Interviewer: The target is the transglycosylase SLT domain-containing protein from an Altiarchaeales archaeon.

Target sequence: MAVKITQGCQEREREIREFIEEHSNIFDIDPNLVRALITQESRFKAEAVSPTGAYGLGQFTGIGARQVQNIAAMSDCPDSLELDTFAKQDASQPDVGIKAICATLWWLFNKKYGRVEDKRVQLEAVLTFYNSGGRPAALVVKHGGHDKALPFIEEMPSRYKSQSERYAPEVALWYIAWHELLKPQTTPIQTKLPHDPFIREDHTSLDVRYRALIESLRLLGAEDDDVDVMIDIREGATEVTLIVPGEFFSHVRN

Starting nanobody, numbered sequentially: QVQLQESGGGLVQPGGSLRLSCAASGRTSGILGMSWFRQAPGKEREFVAVALWIDGITFYADSVQGRFTVSRDDAKNTVYLQMNSLKPEDTAVYYCAIKILGSGGSIEEYWGQGTQVTVSA

Structure prediction before any mutation:
Amino acid sequence: MAVKITQGCQEREREIREFIEEHSNIFDIDPNLVRALITQESRFKAEAVSPTGAYGLGQFTGIGARQVQNIAAMSDCPDSLELDTFAKQDASQPDVGIKAICATLWWLFNKKYGRVEDKRVQLEAVLTFYNSGGRPAALVVKHGGHDKALPFIEEMPSRYKSQSERYAPEVALWYIAWHELLKPQTTPIQTKLPHDPFIREDHTSLDVRYRALIESLRLLGAEDDDVDVMIDIREGATEVTLIVPGEFFSHVRN
Amino acid sequence: QVQLQESGGGLVQPGGSLRLSCAASGRTSGILGMSWFRQAPGKEREFVAVALWIDGITFYADSVQGRFTVSRDDAKNTVYLQMNSLKPEDTAVYYCAIKILGSGGSIEEYWGQGTQVTVSA
Repeated sequence: MAVKITQGCQEREREIREFIEEHSNIFDIDPNLVRALITQESRFKAEAVSPTGAYGLGQFTGIGARQVQNIAAMSDCPDSLELDTFAKQDASQPDVGIKAICATLWWLFNKKYGRVEDKRVQLEAVLTFYNSGGRPAALVVKHGGHDKALPFIEEMPSRYKSQSERYAPEVALWYIAWHELLKPQTTPIQTKLPHDPFIREDHTSLDVRYRALIESLRLLGAEDDDVDVMIDIREGATEVTLIVPGEFFSHVRN
Repeated sequence: QVQLQESGGGLVQPGGSLRLSCAASGRTSGILGMSWFRQAPGKEREFVAVALWIDGITFYADSVQGRFTVSRDDAKNTVYLQMNSLKPEDTAVYYCAIKILGSGGSIEEYWGQGTQVTVSA
């Protein structure tokens, strides 16, 4: 699976970057991890509301909002202002919504999983908890990583699963991508991660179908800068995969 | 601290093959990925390939896609770059880099010293 930070995500991130930098600094969380989590949850669409009632940049539920209030009550919480009355709908406000994300991550890293010594295992447990709760995250810790825990997570009742059992690895990929995009650049060592899959030599036919697919998504309400296209070319076939928020589909080439 | 040990560079004729290795030692818990970069004389350093520990994902620069293969050995914390169908334009110093989680959970980056690959008739 390839990941690409779209132009739309980058533009929306720039509009709220100040809040990300401020609150991540206060809570001592890497701002690119905050960006990664917001990318996975909402693609930086502050007004996002899921079918199950999760709100805002961090897709807070009522349970998540209650946890934020509990964190705000801790004597060592770095900044409790406005979090003691945090409701899930407040997650749509970038300032307090990002603060709530940072407070939640601070609690997960420093309290819930503060004793996990392997940093990758700790990150994977934190991310798994954020999406799926304590039981799947406990398996990540118990088995020493998400990849080792995955067979046991797959056996859990569906109420403990997200739409993607790959949430933690996907957020970690976003984390690396934001790190590469925003790290200070120095000549000559500046490099970029590859983006875009390649298009086969017969681009005219693919280009026409690609534009038709994009136009169809626009008519269905997808924004131009939120659509990402990957061409996955396998032996004897060409597929076009479109990545849209929460959905994608493929088209088999003739 | 993380130390990177590169090996496998050398002189080869066009169309030939080489296999580079990069072994990480020291503090190796928390590896997110290991990558290869190269720098030809008078040019900027450019990305070649990456092996991510996440799901075994690999990425390649367009100029090497289909000719180079990156692989890893998790037990040895080592990444390999198999370079086939080498061309004179592949001549460069090849560098290994690692992304690893540090204290506080932030991403840290370490680089090797580089190994020379020369493709010449």

Designer: Every structure and binding outcome here is a computer prediction, not a measurement.

Interviewer: How does the nanobody fare with S29H/F59M/K99R?

Designer: It ranks far below the starting design. Binder S29 and F59 only graze the target, while K99 in CDR3 forms a salt bridge with the target's E180. Arginine keeps that charge, but the mutant has no reliably predicted placement, so I can't single out a cause.

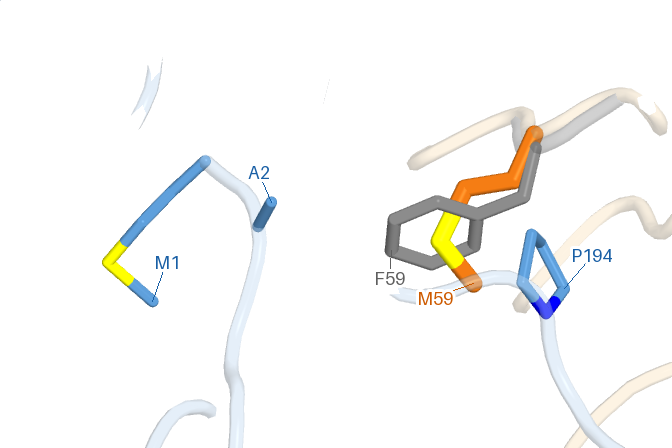
F59M near target M1, A2 and P194, with the old side chain gray, the new one orange and target residues blue. In every panel, a dashed line is a polar contact in that particular model; the text goes by what most predictions agree on, which may be fewer bonds.

Interviewer: What about G30L/I54M/G104E?

Designer: Predicted binding is sharply reduced, and the complex is too uncertain to read. In the starting design, I54 in CDR2 rests against the target's P169 and A172, while both glycines make little contact. Replacing glycines might restrict the shapes that CDR1 and CDR3 can adopt.

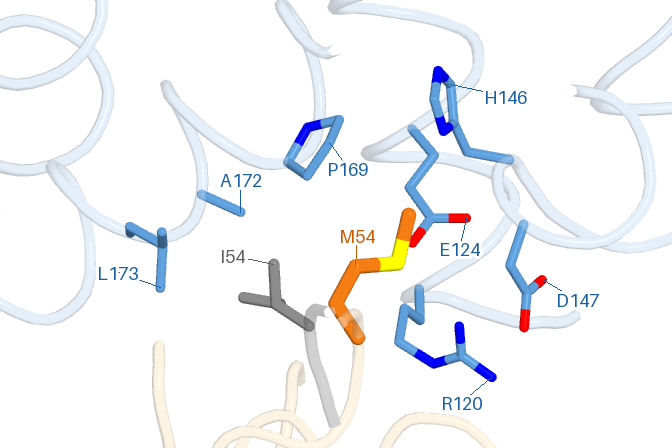
I54M among target R120, E124, P169, A172 and L173.

Interviewer: And G30P/I31Y, both in CDR1?

Designer: That ranks much worse, again without a trustworthy pose. Both original residues brush the target's R120, and G30 also skims D118. A rigid proline beside a bulky tyrosine may not fit this edge of the site.

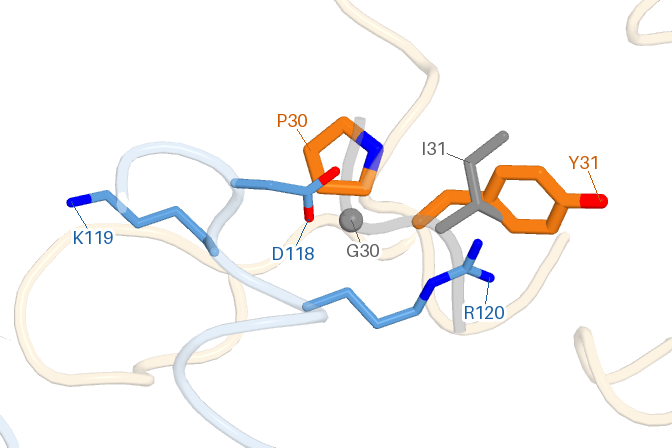
G30P and I31Y beside target D118, K119 and R120.

Interviewer: What happens with D55L/F59R/S106I?

Designer: It ranks far lower. Binder D55 originally pairs with the target's R166 and touches P169, whereas F59 and S106 make only glancing contact. Leucine cannot form that salt bridge, but with no dependable pose, the loss is only one possible explanation.

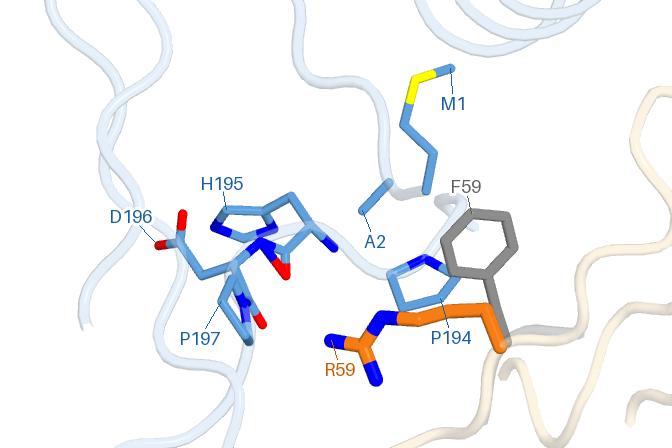
F59R near target M1, A2 and P194 to P197.

Interviewer: How about I54R/D55P/G104R?

Designer: Predicted binding is reduced, and the nanobody shifts. R54 still meets the target's P169 but loses A172, and P55 gives up the R166 salt bridge for a faint touch on D147. In CDR3, R104 gains a salt bridge with the target's D28, which apparently doesn't compensate. The starting design stays the best so far.

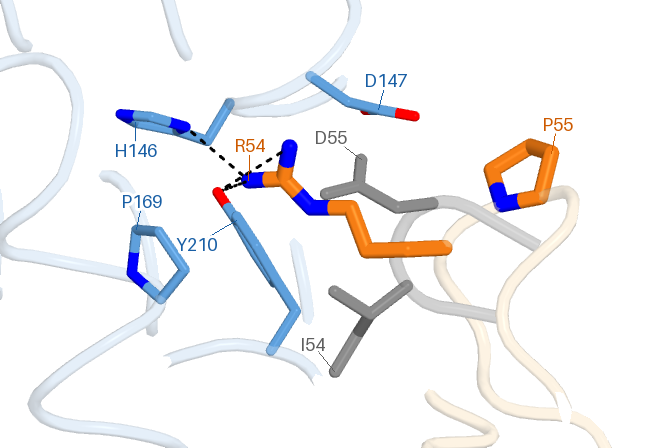
I54R and D55P near target H146, D147 and P169.

Interviewer: What does F59L/K99R/S103T do?

Designer: It ranks much lower, with no clear binding arrangement. Binder F59 and S103 contribute little contact beforehand. Both mutants carrying K99R fare badly, so arginine may fit poorly between the target's E180 and the positively charged K183. Both also replace F59, though, which leaves the cause open.

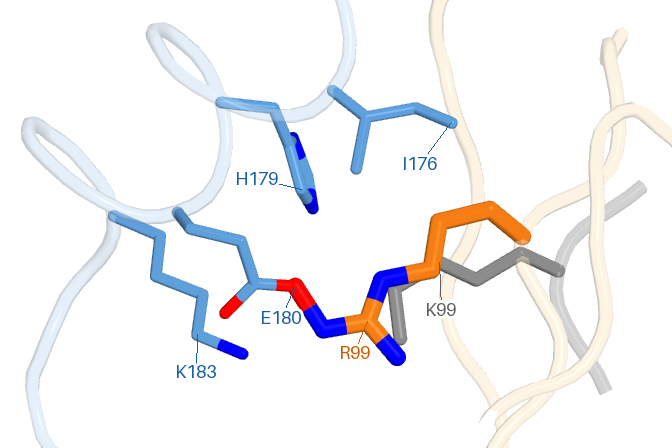
K99R beside target I176, H179, E180 and K183.

Interviewer: And L32G/L52A/S106Q?

Designer: Predicted binding drops steeply, and no pose is convincing. Binder L32 normally leans on the target's I176, L52 grazes L173, and S106 skims D30 and Y175. Shrinking both leucines plausibly removes hydrophobic support against the target's helix, although the glutamine could also matter.

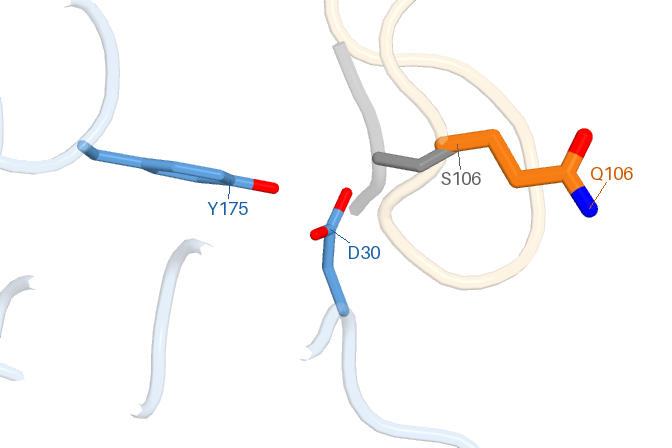
S106Q near target D30 and Y175.

Interviewer: What comes of I54Y/S106R?

Designer: Predicted binding is greatly improved, making this the best design so far. Y54 keeps the target's P169 and A172, adds L173 and hydrogen-bonds to E124. R106 reaches an acidic target loop, forming a salt bridge with D28, hydrogen-bonding to its backbone and lying against D30. As the pose shifts, binder I107 loses I176 but gains a backbone hydrogen bond to Y175. Both changes look useful, and I can't divide the credit.

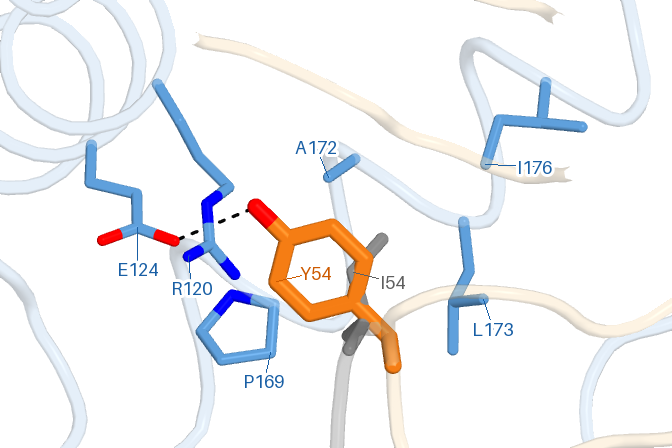
I54Y among target R120, E124, P169, A172, L173 and I176.

Interviewer: Building on that design, what about D55S/G102V/G104R?

Designer: It ranks worse. S55 loses the salt bridge to the target's R166, and V102 only grazes K119, as glycine did. R104 pairs with the target's D28, already the partner of binder R106, so it may add little. The pose moves, costing the hydrogen bonds from binder I107 to Y175 and from binder E109 to H179.

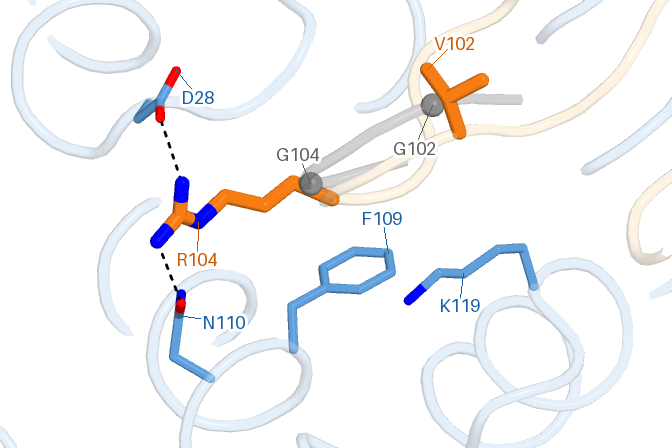
G104R and G102V near target D28, F109, N110 and K119.

Interviewer: And Y54W/D55G/F59I?

Designer: This mutant ranks lower than the best design so far. W54 still hydrogen-bonds to the target's E124 and covers P169 and A172, but trades L173 for R120. G55 drops the R166 salt bridge, and I59 meets the target's R234. In the shifted pose, binder I107 regains I176, while I57 loses L173 and K99 loses H179. These mixed exchanges don't point to one cause.

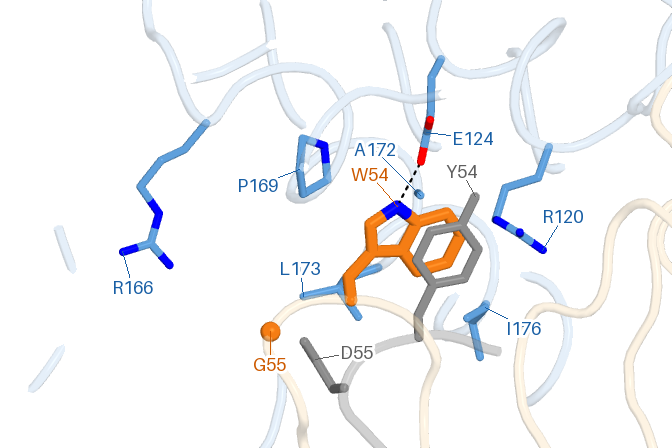
Y54W and D55G near target R120, E124, R166, P169, A172 and L173.

Interviewer: How does Y54V/R106T/E109Q compare?

Designer: It ranks far worse, and its placement is unreliable. Valine cannot make Y54's hydrogen bond to the target's E124. The other changes remove the charges that pair binder R106 with D28 and binder E109 with K183. Losing these polar anchors together probably explains the fall.

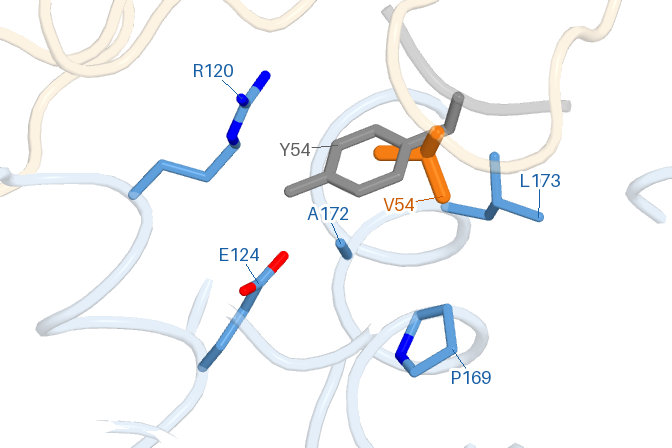
Y54V among target R120, E124, P169, A172 and L173.

Interviewer: What about S29N/D55G/I107L?

Designer: Predicted binding is improved, and this becomes the best design so far. N29 keeps the target's D118, adds K119 and hydrogen-bonds to its backbone. L107 retains Y175 and H179, reaches I176 and adds a backbone hydrogen bond to D30, so leucine's shape seems to suit this patch. With the pose adjusted, binder Y54 settles against R120 and E124, while E109 loses its hydrogen bond to H179. G55 makes no steady contact, which suggests the salt bridge to R166 is dispensable here.

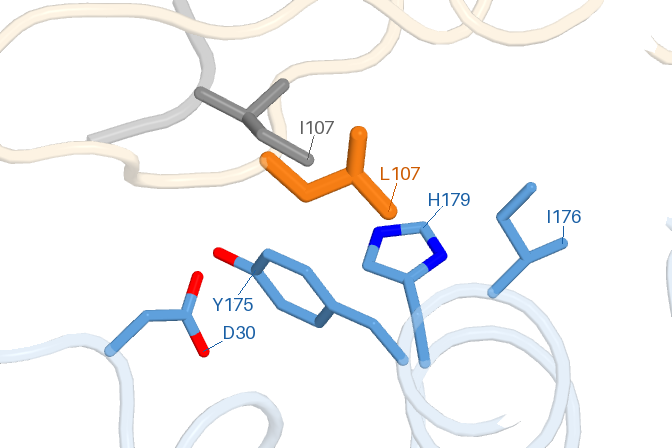
I107L beside target D30, Y175, I176 and H179.

Interviewer: From that design, what does N29R/L52H/G105Q give?

Designer: A much lower rank. R29 gains a salt bridge with the target's D118 but lets go of K119. H52 still grazes I176 but loses L173, and its polar ring may suit that hydrophobic surface poorly. Q105 keeps the backbone hydrogen bond to Y175 and adds the target's F109, while binder E109 recovers its bond to H179 as the pose moves. The contacts don't explain so large a drop.

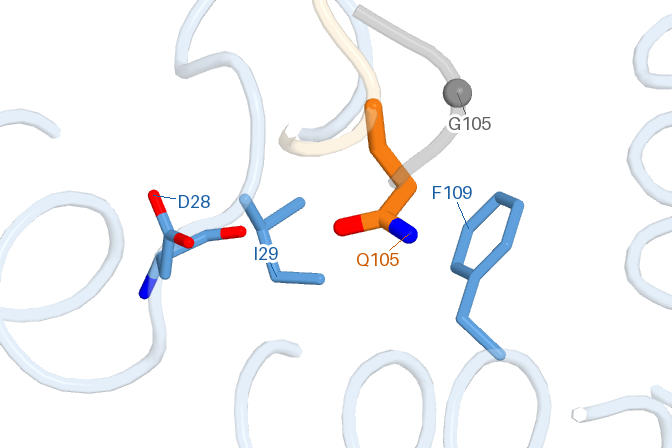
G105Q near target D28, I29 and F109.

Interviewer: And R27Y/G30S/G104W?

Designer: Predicted binding is greatly reduced. Y27 loses arginine's faint contact with the target's K119, S30 remains peripheral, and W104 lies against the target's N110. The nanobody shifts, and binder R106 gains contact with D28. However, N29 and L107 lose hydrogen bonds to the target's K119 and D30, and W53 leaves R120. Replacing the glycines may push the loops out of position.

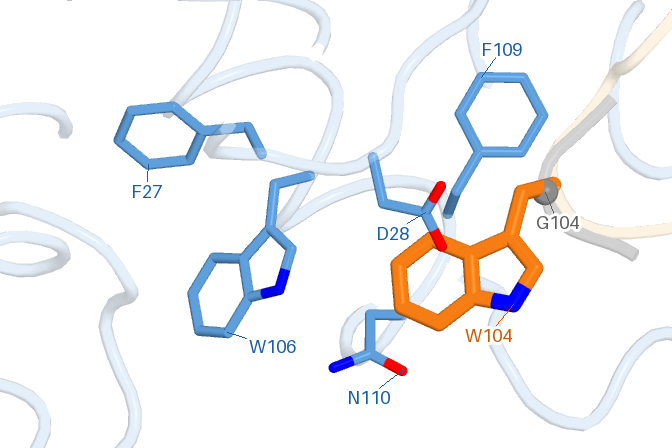
G104W near target F27, D28, W106, F109 and N110.

Interviewer: What happens with L52V/Y54I/S103E?

Designer: It ranks higher, and all three changes are kept. V52 sits against the target's L173, which leucine only grazed. I54 gives up the E124 hydrogen bond and L173, but keeps touching R120, E124, P169 and A172, and adds H146 and A168. E103 turns a faint contact with the target's K119 into a salt bridge. In the new pose, binder L32 gains A172, F37 gains E180, and G55's backbone hydrogen-bonds to D147, while N29 loses K119 and I57 loses L173. Tyrosine's hydrogen bond thus appears optional in this setting.

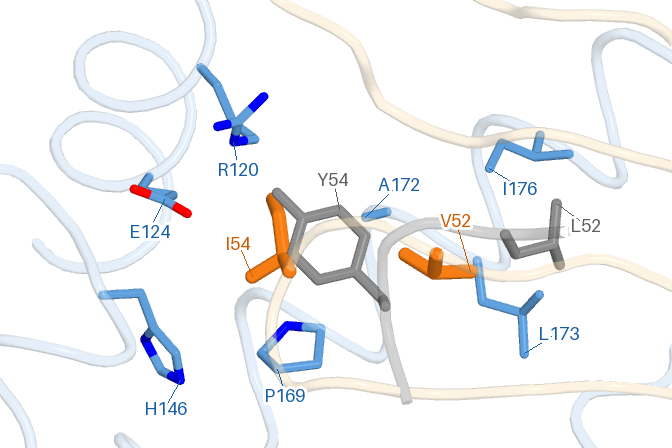
Y54I and L52V among target R120, E124, H146, P169, A172, L173 and I176.

Interviewer: Which design is best overall?

Designer: That one, which carries S29N/L52V/D55G/S103E/S106R/I107L, with isoleucine back at position 54. It ranks far above the start, and its interface is predicted with confidence.

Final sequence: QVQLQESGGGLVQPGGSLRLSCAASGRTNGILGMSWFRQAPGKEREFVAVAVWIGGITFYADSVQGRFTVSRDDAKNTVYLQMNSLKPEDTAVYYCAIKILGEGGRLEEYWGQGTQVTVSA

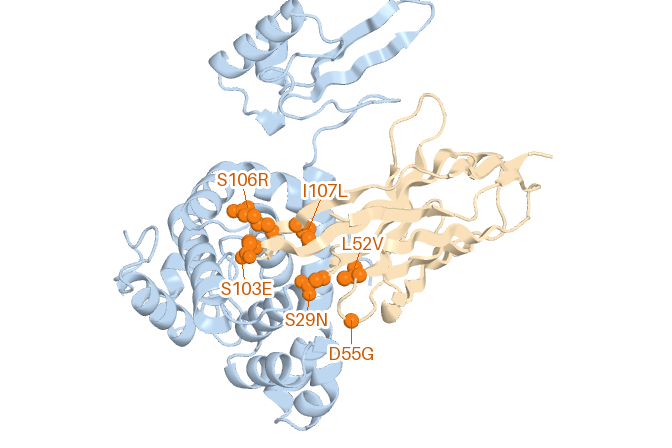
The final complex, with the target pale blue, the binder pale orange and side chains that differ from the start as orange spheres.

Interviewer: So what does this target want from a binder?

Designer: The predictions favor hydrophobic side chains along the target's helical stretch from P169 to H179. Binder L32, V50, V52, I54, I57, F59 and L107 cover it, while W53 and L101 rest against the neighboring R120. Position 54 accepts isoleucine or tyrosine, depending on its surroundings. The backbones of binder G105 and L107 hydrogen-bond to Y175, and a small G55 reaches D147 through its backbone.

Around that core, the predictions favor complementary charges: arginine at binder position 106 for the target's D28, lysine at 99 for E180, and glutamates at 103 and 109 for K119 and K183. Framework D62 also pairs with the target's K4.

They disfavor mutants that shrink L32 and L52 together, strip the CDR3 charges, carry K99R, or replace the glycines at 30 and 104. A new salt bridge is no guarantee either, as R29 and R104 show. Every change comes in combination with others, so these preferences remain inferences.